Substitutions in a minibinder against an HMA domain-containing protein

The target was an HMA domain-containing protein from unclassified Elusimicrobiota.

Target sequence: MRITLKIKGMRCLGCKAGVENAIKLLDGVVSAEADLGTAGLKTEFDERKTSVEKIKQAVAEAGFKVE

Starting minibinder sequence: SRDIEFVIGFLEDRLELIEDDEEFARRIARVSAKMIEEQLKRERRARRVIRKAKRLLKEAIKEPKKVRKALREIIRELRRVANQ

The two are predicted to dock like this:
């Protein structure tokens, strides 16, 4: 499944790397790519292993907010 | 140093997100401490700041209202090191 989440608090290169790395640690996440210009996080994941809600929780635990 | 500037930017963005949510402030303190240690562990000029940051953020986890002050102090110290 592929989704894009809008992320608050992601304005720096460290922020891009931080949110991407946090999501990539989840089992079932195939890819995570953040775009500082749009504040968007594109992610592809296996719905049998993880969920949108677990991804949102990982974003929050990394110190960001999903809009 | 790129590593120090990298961490400063991360902390400033975290500081801007903190409002009155104590649970979120605790999360910010935890992730900030981890980011500082992981990104700056090889930066000799930052060793004292890393130790201070660990102490301040560990205490702020217990008292989330202190997280903003802790981050401001850590950012200030990192900027001093970056300007050397």
């Amino acid at each position: 499944m592929r989704i894009t989440l809008k992320i608050k608090g992601m304005r720096c290169l460290g922020c891009k790397a931080g949110v991407e790395n946090a999501i990539k640690l989840l089992d079932g996440v195939v890819s995570a790519e953040a775009d500082l210009g749009t504040a968007g996080l594109k992610t592809e994941f296996d719905e049998r292993k993880t969920s949108v809600e677990k991804i949102k929780q990982a974003v929050a635990e990394a110190g960001f907010k999903v809009e | 140093s790129r590593d120090i500037e990298f961490v400063i930017g991360f902390l400033e963005d975290r500081l801007e997100l903190i409002e009155d949510d104590e649970e979120f402030a605790r999360r910010i303190a935890r992730v900030s401490a981890k980011m500082i240690e992981e990104q700056l562990k090889r930066e000799r000029r930052a060793r004292r700041v890393i130790r201070k940051a660990k102490r301040l953020l560990k205490e702020a986890i217990k008292e989330p209202k202190k997280v903003r002050k802790a981050l401001r102090e850590i950012i200030r110290e990192l900027r001093r090191v970056a300007n050397q």

All structures and binding outcomes here were predicted by computation, and none were measured.

In the first trial, p.Val31Ala had higher predicted affinity than the starting design and became the current lead. In the binder's second helix, alanine rested against target Ala62, as valine had. Nearby, binder Arg27 gained contact with target Ala60 and a salt bridge to Glu61, although binder Ile28 eased off target Gly63. The smaller side chain may have let the helix settle better.

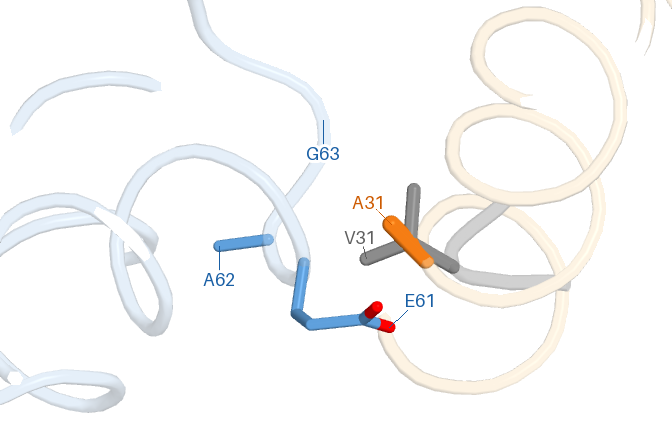
Substitution p.Val31Ala beside target Glu61, Ala62 and Gly63, with the old side chain gray, the new one orange and target residues blue. Only one of the repeated predictions is pictured each time, with dashes for its possible hydrogen bonds; the description keeps to bonds found in a majority of the models.

By the model's reckoning, p.Ile28Pro was a weaker binder than the current lead. Both residues only grazed target Gly63, but binder Phe24 lost its contact with that glycine, and salt bridges rearranged. Proline lacks a backbone amide hydrogen and probably distorted the second helix.

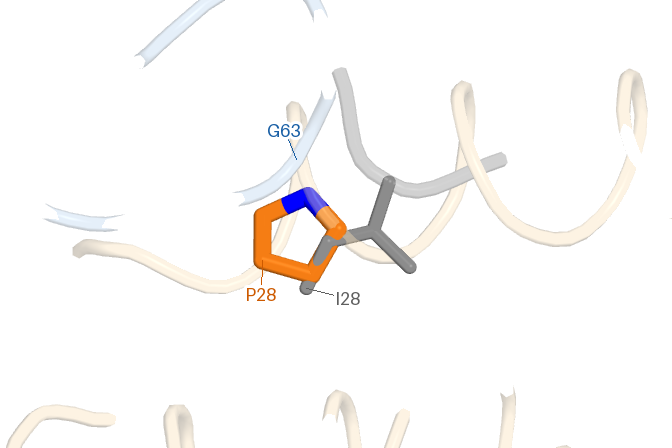
Substitution p.Ile28Pro beside target Gly63.

The p.Glu19Leu variant was expected to lose affinity. Glutamate in this binder loop had formed a salt bridge with target Lys65, whereas the variant could not be placed reliably. A greasy side chain may have suited this polar spot poorly.

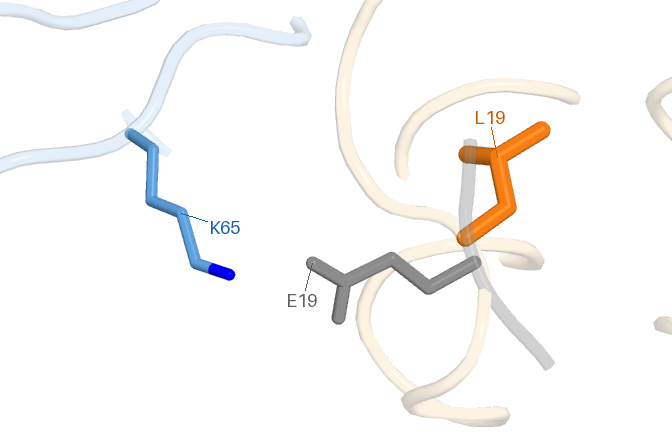
Substitution p.Glu19Leu beside target Lys65.

Checked in silico, p.Gly9Val looked like a downgrade. Glycine in the binder's first helix had brushed target Cys12 and Cys15, while valine brushed only Cys12. Binder Phe6 shifted from target Leu13 to Cys12, and binder Asp13 lost target Cys15, suggesting that the branched side chain disturbed the helix's seating.

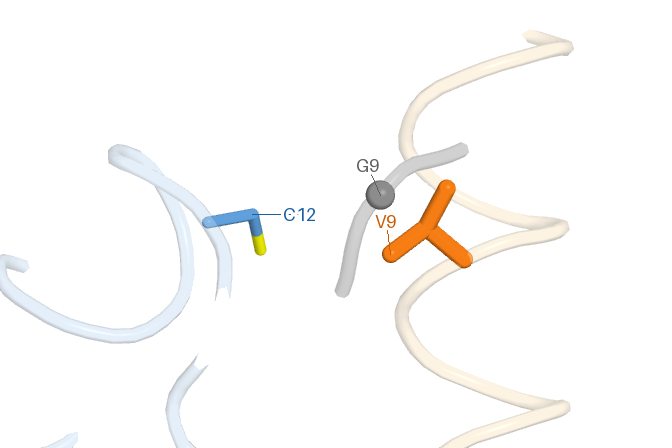
Substitution p.Gly9Val beside target Cys12.

For p.Phe24Tyr, predicted affinity was lower than the current lead's. Phenylalanine in the second helix had lain against target Gly63, Phe64 and Lys65. Tyrosine added hydrogen bonds to the backbone of the latter two but lost the Gly63 contact. Those bonds apparently did not repay the altered fit and the cost of taking a hydroxyl out of water.

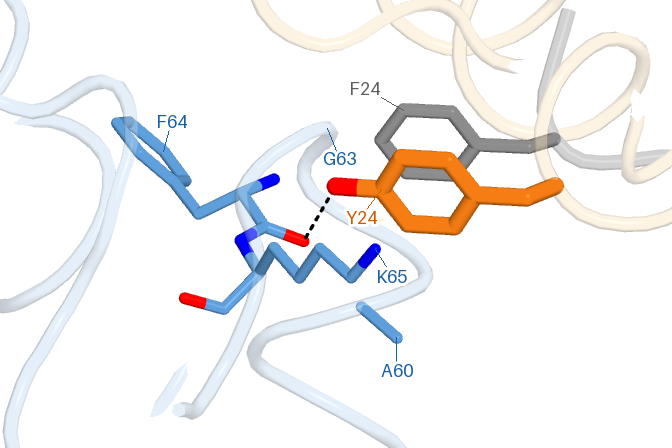
Substitution p.Phe24Tyr beside target Ala60, Gly63, Phe64 and Lys65.

The model rated p.Arg14Phe a much weaker binder. From the first helix, arginine had hydrogen-bonded to the backbone of target Gly9 and Gly63 and leaned on Gly63 and Phe64. Phenylalanine's ring could not donate those bonds, a likely reason that no dependable complex emerged.

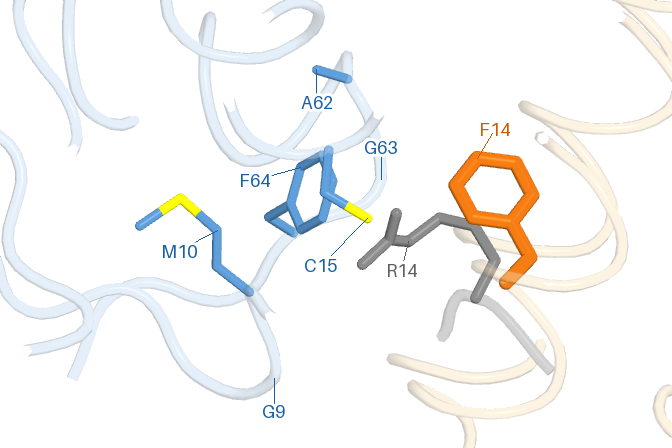
Substitution p.Arg14Phe beside target Gly9, Gly63 and Phe64.

The p.Phe6Val variant was predicted to keep about the same affinity and was not adopted. The ring in the first helix had covered target Leu13 and Gly14, while valine scarcely reached Gly14. That aromatic contact therefore seemed to contribute little.

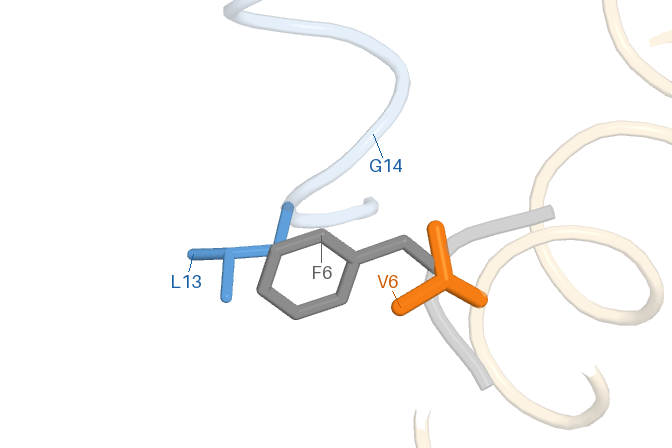
Substitution p.Phe6Val beside target Leu13 and Gly14.

In silico, p.Phe24Lys looked like a large downgrade, and its position on the target was uncertain. A flexible, charged chain had replaced the flat ring against target Gly63, Phe64 and Lys65, probably sacrificing nonpolar packing and perhaps repelling Lys65.

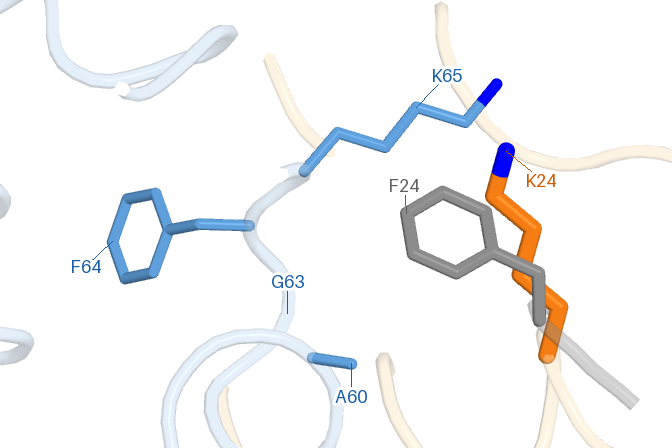
Substitution p.Phe24Lys beside target Gly63, Phe64 and Lys65.

Computed affinity for p.Arg14Met was far lower, with no convincing bound arrangement. Methionine was long and flexible like arginine but could not donate hydrogen bonds to target Gly9 and Gly63. This pointed to arginine's guanidinium tip as the important part.

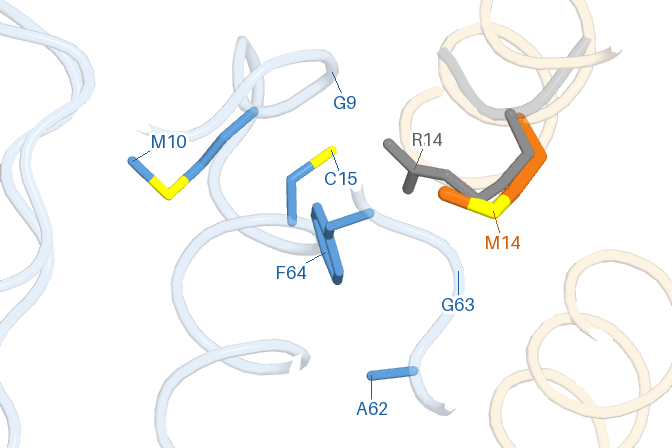
Substitution p.Arg14Met laid onto the earlier design's pose, beside target Gly9, Gly63 and Phe64.

By the model's reckoning, p.Leu17Glu was a much stronger binder, and it joined p.Val31Ala in the current lead. Leucine in the first helix had touched target Lys8, Gly9 and Phe64. Glutamate kept the Gly9 contact and formed salt bridges with target Lys8 and Arg11, while binder Ile28 returned to target Gly63. A negative charge between two basic residues likely served better than a hydrocarbon.

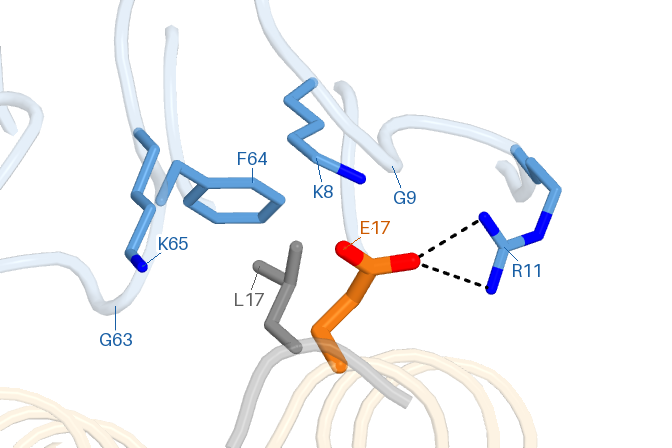
Substitution p.Leu17Glu beside target Lys8, Gly9, Arg11 and Phe64.

The p.Ile28Ser variant was expected to lose much of the current lead's affinity. Isoleucine now sat against target Gly63, which serine hardly reached, and binder Arg30 lost a salt bridge to target Glu61. Glycine leaves its backbone exposed, and covering it plausibly required a bulky nonpolar partner.

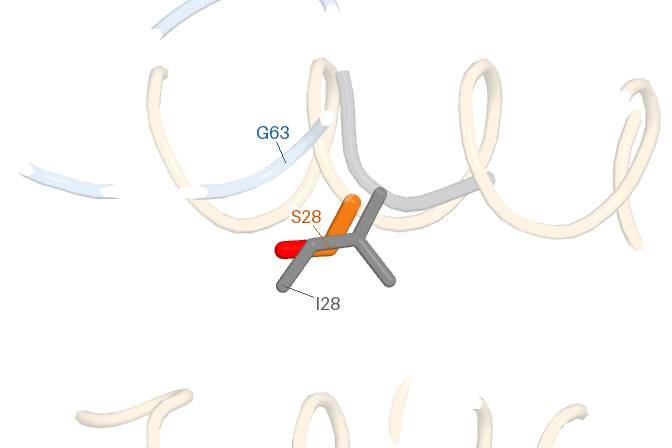
Substitution p.Ile28Ser beside target Gly63.

Checked computationally, p.Phe10Lys looked like a severe downgrade. Phenylalanine in the first helix had nestled against target Gly14, Cys15 and Phe64, whereas the variant had no reliable placement. Burying a charge on this largely nonpolar patch was probably costly.

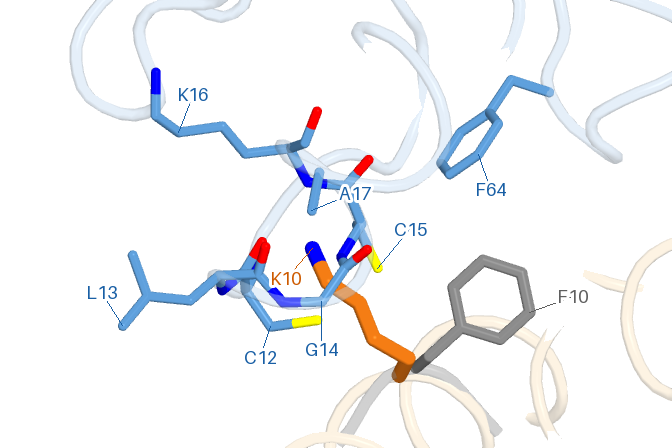
Substitution p.Phe10Lys laid onto the earlier design's pose, beside target Gly14, Cys15 and Phe64.

For p.Arg27Trp, predicted affinity was far lower, and the complex was poorly defined. Arginine in the second helix had lain along target Ala60 and paired with Glu61. Tryptophan removed that positive charge, and its rigid rings may also have been hard to accommodate.

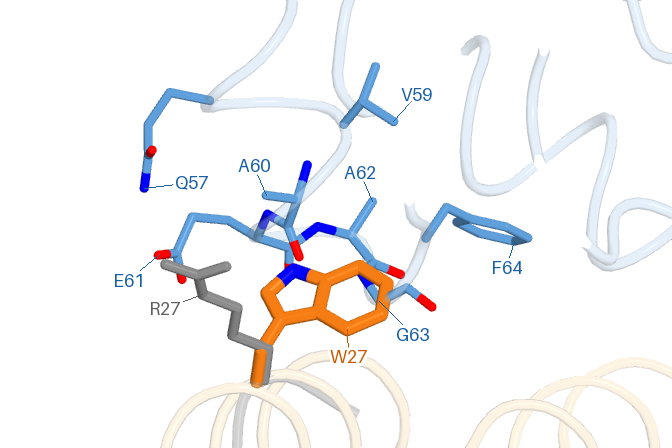
Substitution p.Arg27Trp laid onto the earlier design's pose, beside target Ala60 and Glu61.

The model judged p.Arg14Asn a much weaker binder and gave no trustworthy pose. Asparagine could donate hydrogen bonds, but it was uncharged and probably too short to span target Gly9 and Gly63 as arginine had. Aromatic, aliphatic and polar replacements had now all fared badly.

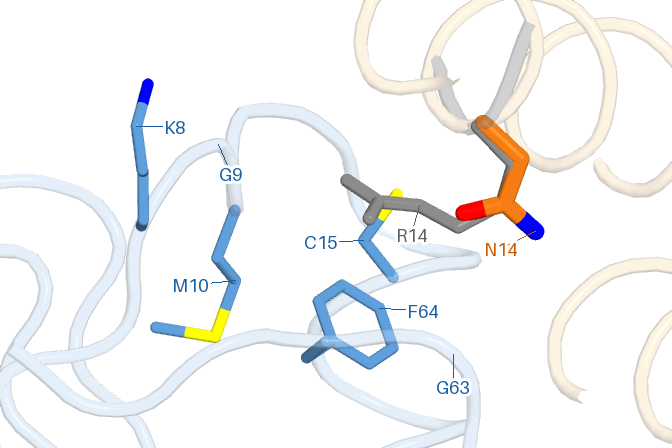
Substitution p.Arg14Asn laid onto the earlier design's pose, beside target Gly9, Gly63 and Phe64.

The p.Glu19Gln variant was expected to retain similar affinity and was not kept. Glutamine gave up the salt bridge to target Lys65 and made no lasting target contact. The bridge thus seemed dispensable, and leucine's earlier setback may have reflected lost polarity, although the current lead had changed in between.

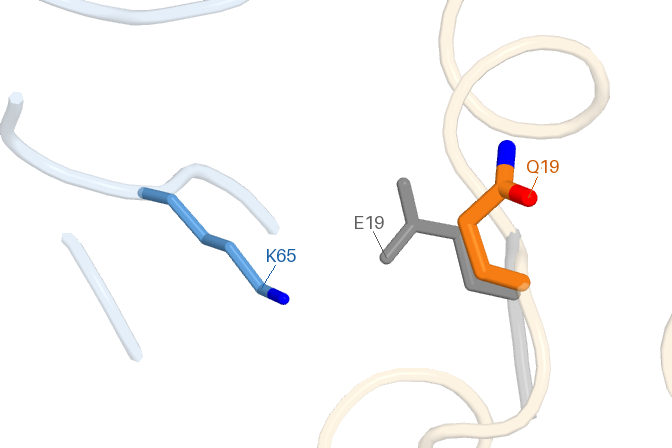
Substitution p.Glu19Gln beside target Lys65.

In silico, p.Glu16Gln looked like a wash, leaving the current lead unchanged. A salt bridge from the first helix to target Arg11 became a hydrogen bond, so the charge appeared unnecessary here.

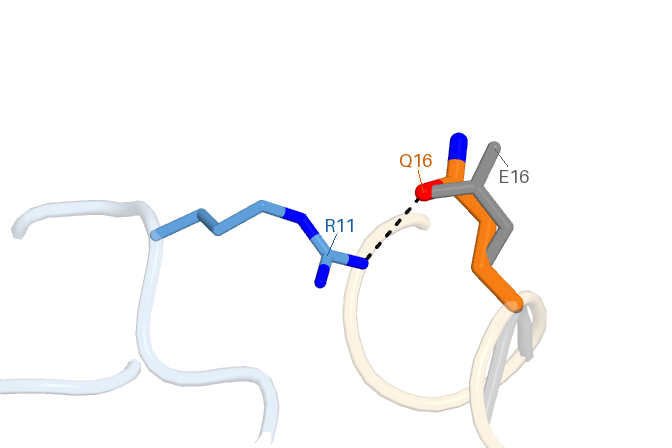
Substitution p.Glu16Gln beside target Arg11.

Predicted affinity for p.Glu16Lys was also similar, and glutamate stayed. Lysine lost the salt bridge and only skimmed target Arg11. Tolerance of a reversed charge suggested a peripheral position whose side chain could turn toward solvent.

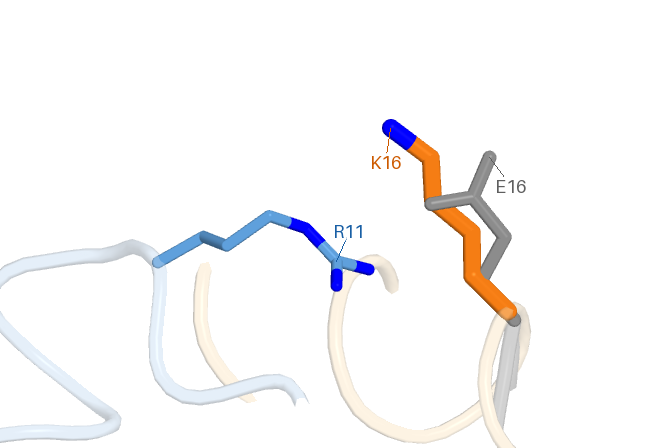
Substitution p.Glu16Lys beside target Arg11.

By the model's reckoning, the reversion p.Ala31Val was a far weaker binder than the current lead. Both residues touched target Ala62, so the contacts did not explain the drop. It nevertheless agreed with the first trial in favoring the smaller residue.

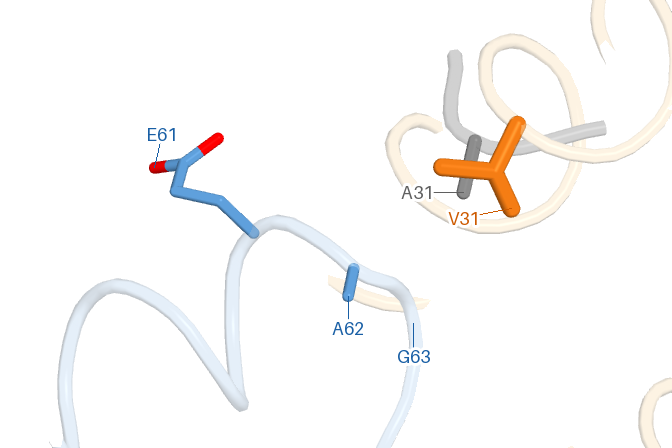
Substitution p.Ala31Val beside target Glu61, Ala62 and Gly63.

The p.Asp13Ser variant was predicted to gain affinity and became the current lead. Aspartate in the first helix had touched target Arg11, Cys12 and Cys15, forming a salt bridge with Arg11 and a hydrogen bond to its backbone. Serine traded these for a hydrogen bond to the backbone of target Gly9, and binder Phe10 lost target Cys15. With binder Glu16 and Glu17 already paired to target Arg11, a small neutral residue may have relieved crowding of negative charges.

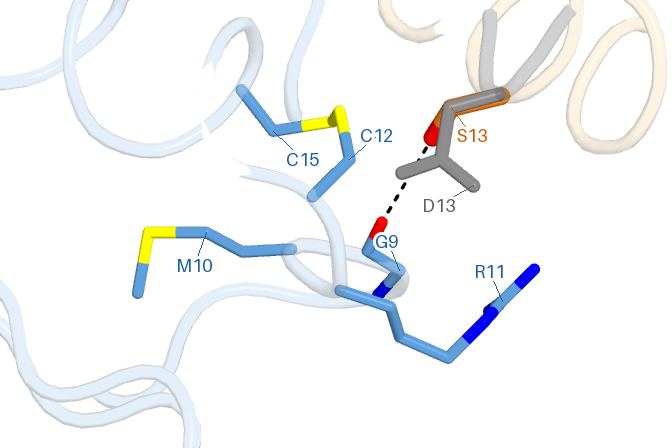
Substitution p.Asp13Ser beside target Gly9, Arg11, Cys12 and Cys15.

The best design overall carried p.Asp13Ser, p.Leu17Glu and p.Val31Ala. It was predicted to bind far better than the starting design, with a confidently modelled interface.

Final sequence: SRDIEFVIGFLESRLEEIEDDEEFARRIARASAKMIEEQLKRERRARRVIRKAKRLLKEAIKEPKKVRKALREIIRELRRVANQ

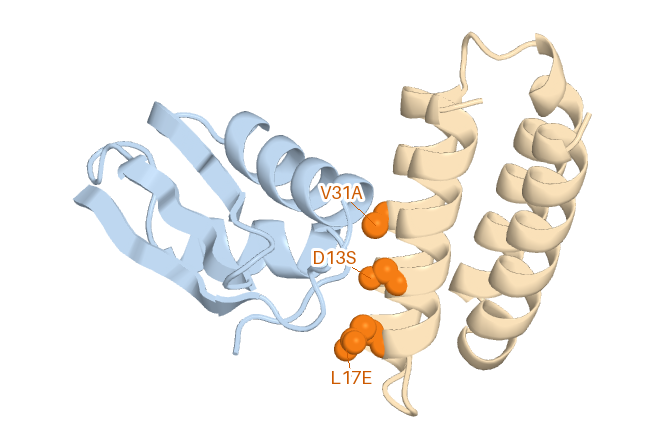
The whole final complex, with the target pale blue, the binder pale orange and side chains that differ from the start as orange spheres.

The predictions favored a binder built around the target's exposed loop backbone at Gly9 and Gly63 and the nearby Phe64. Binder Arg14 bonded to both glycines, Phe10 and Phe24 supplied nonpolar rings against target Phe64, and binder Ile28 covered target Gly63. Around that core, they favored complementary charges, with binder Glu17 facing target Lys8 and Arg11 and binder Arg27 facing target Glu61. Small residues were preferred at two binder positions, serine at 13 and alanine at 31.

Binder positions 6 and 16 tolerated the substitutions tried, and position 19 accepted polar glutamine. The predictions argued against replacing binder Arg14, and against lysine at 10 or 24, tyrosine at 24, tryptophan at 27, proline or serine at 28, leucine at 19, and valine at 9 or 31.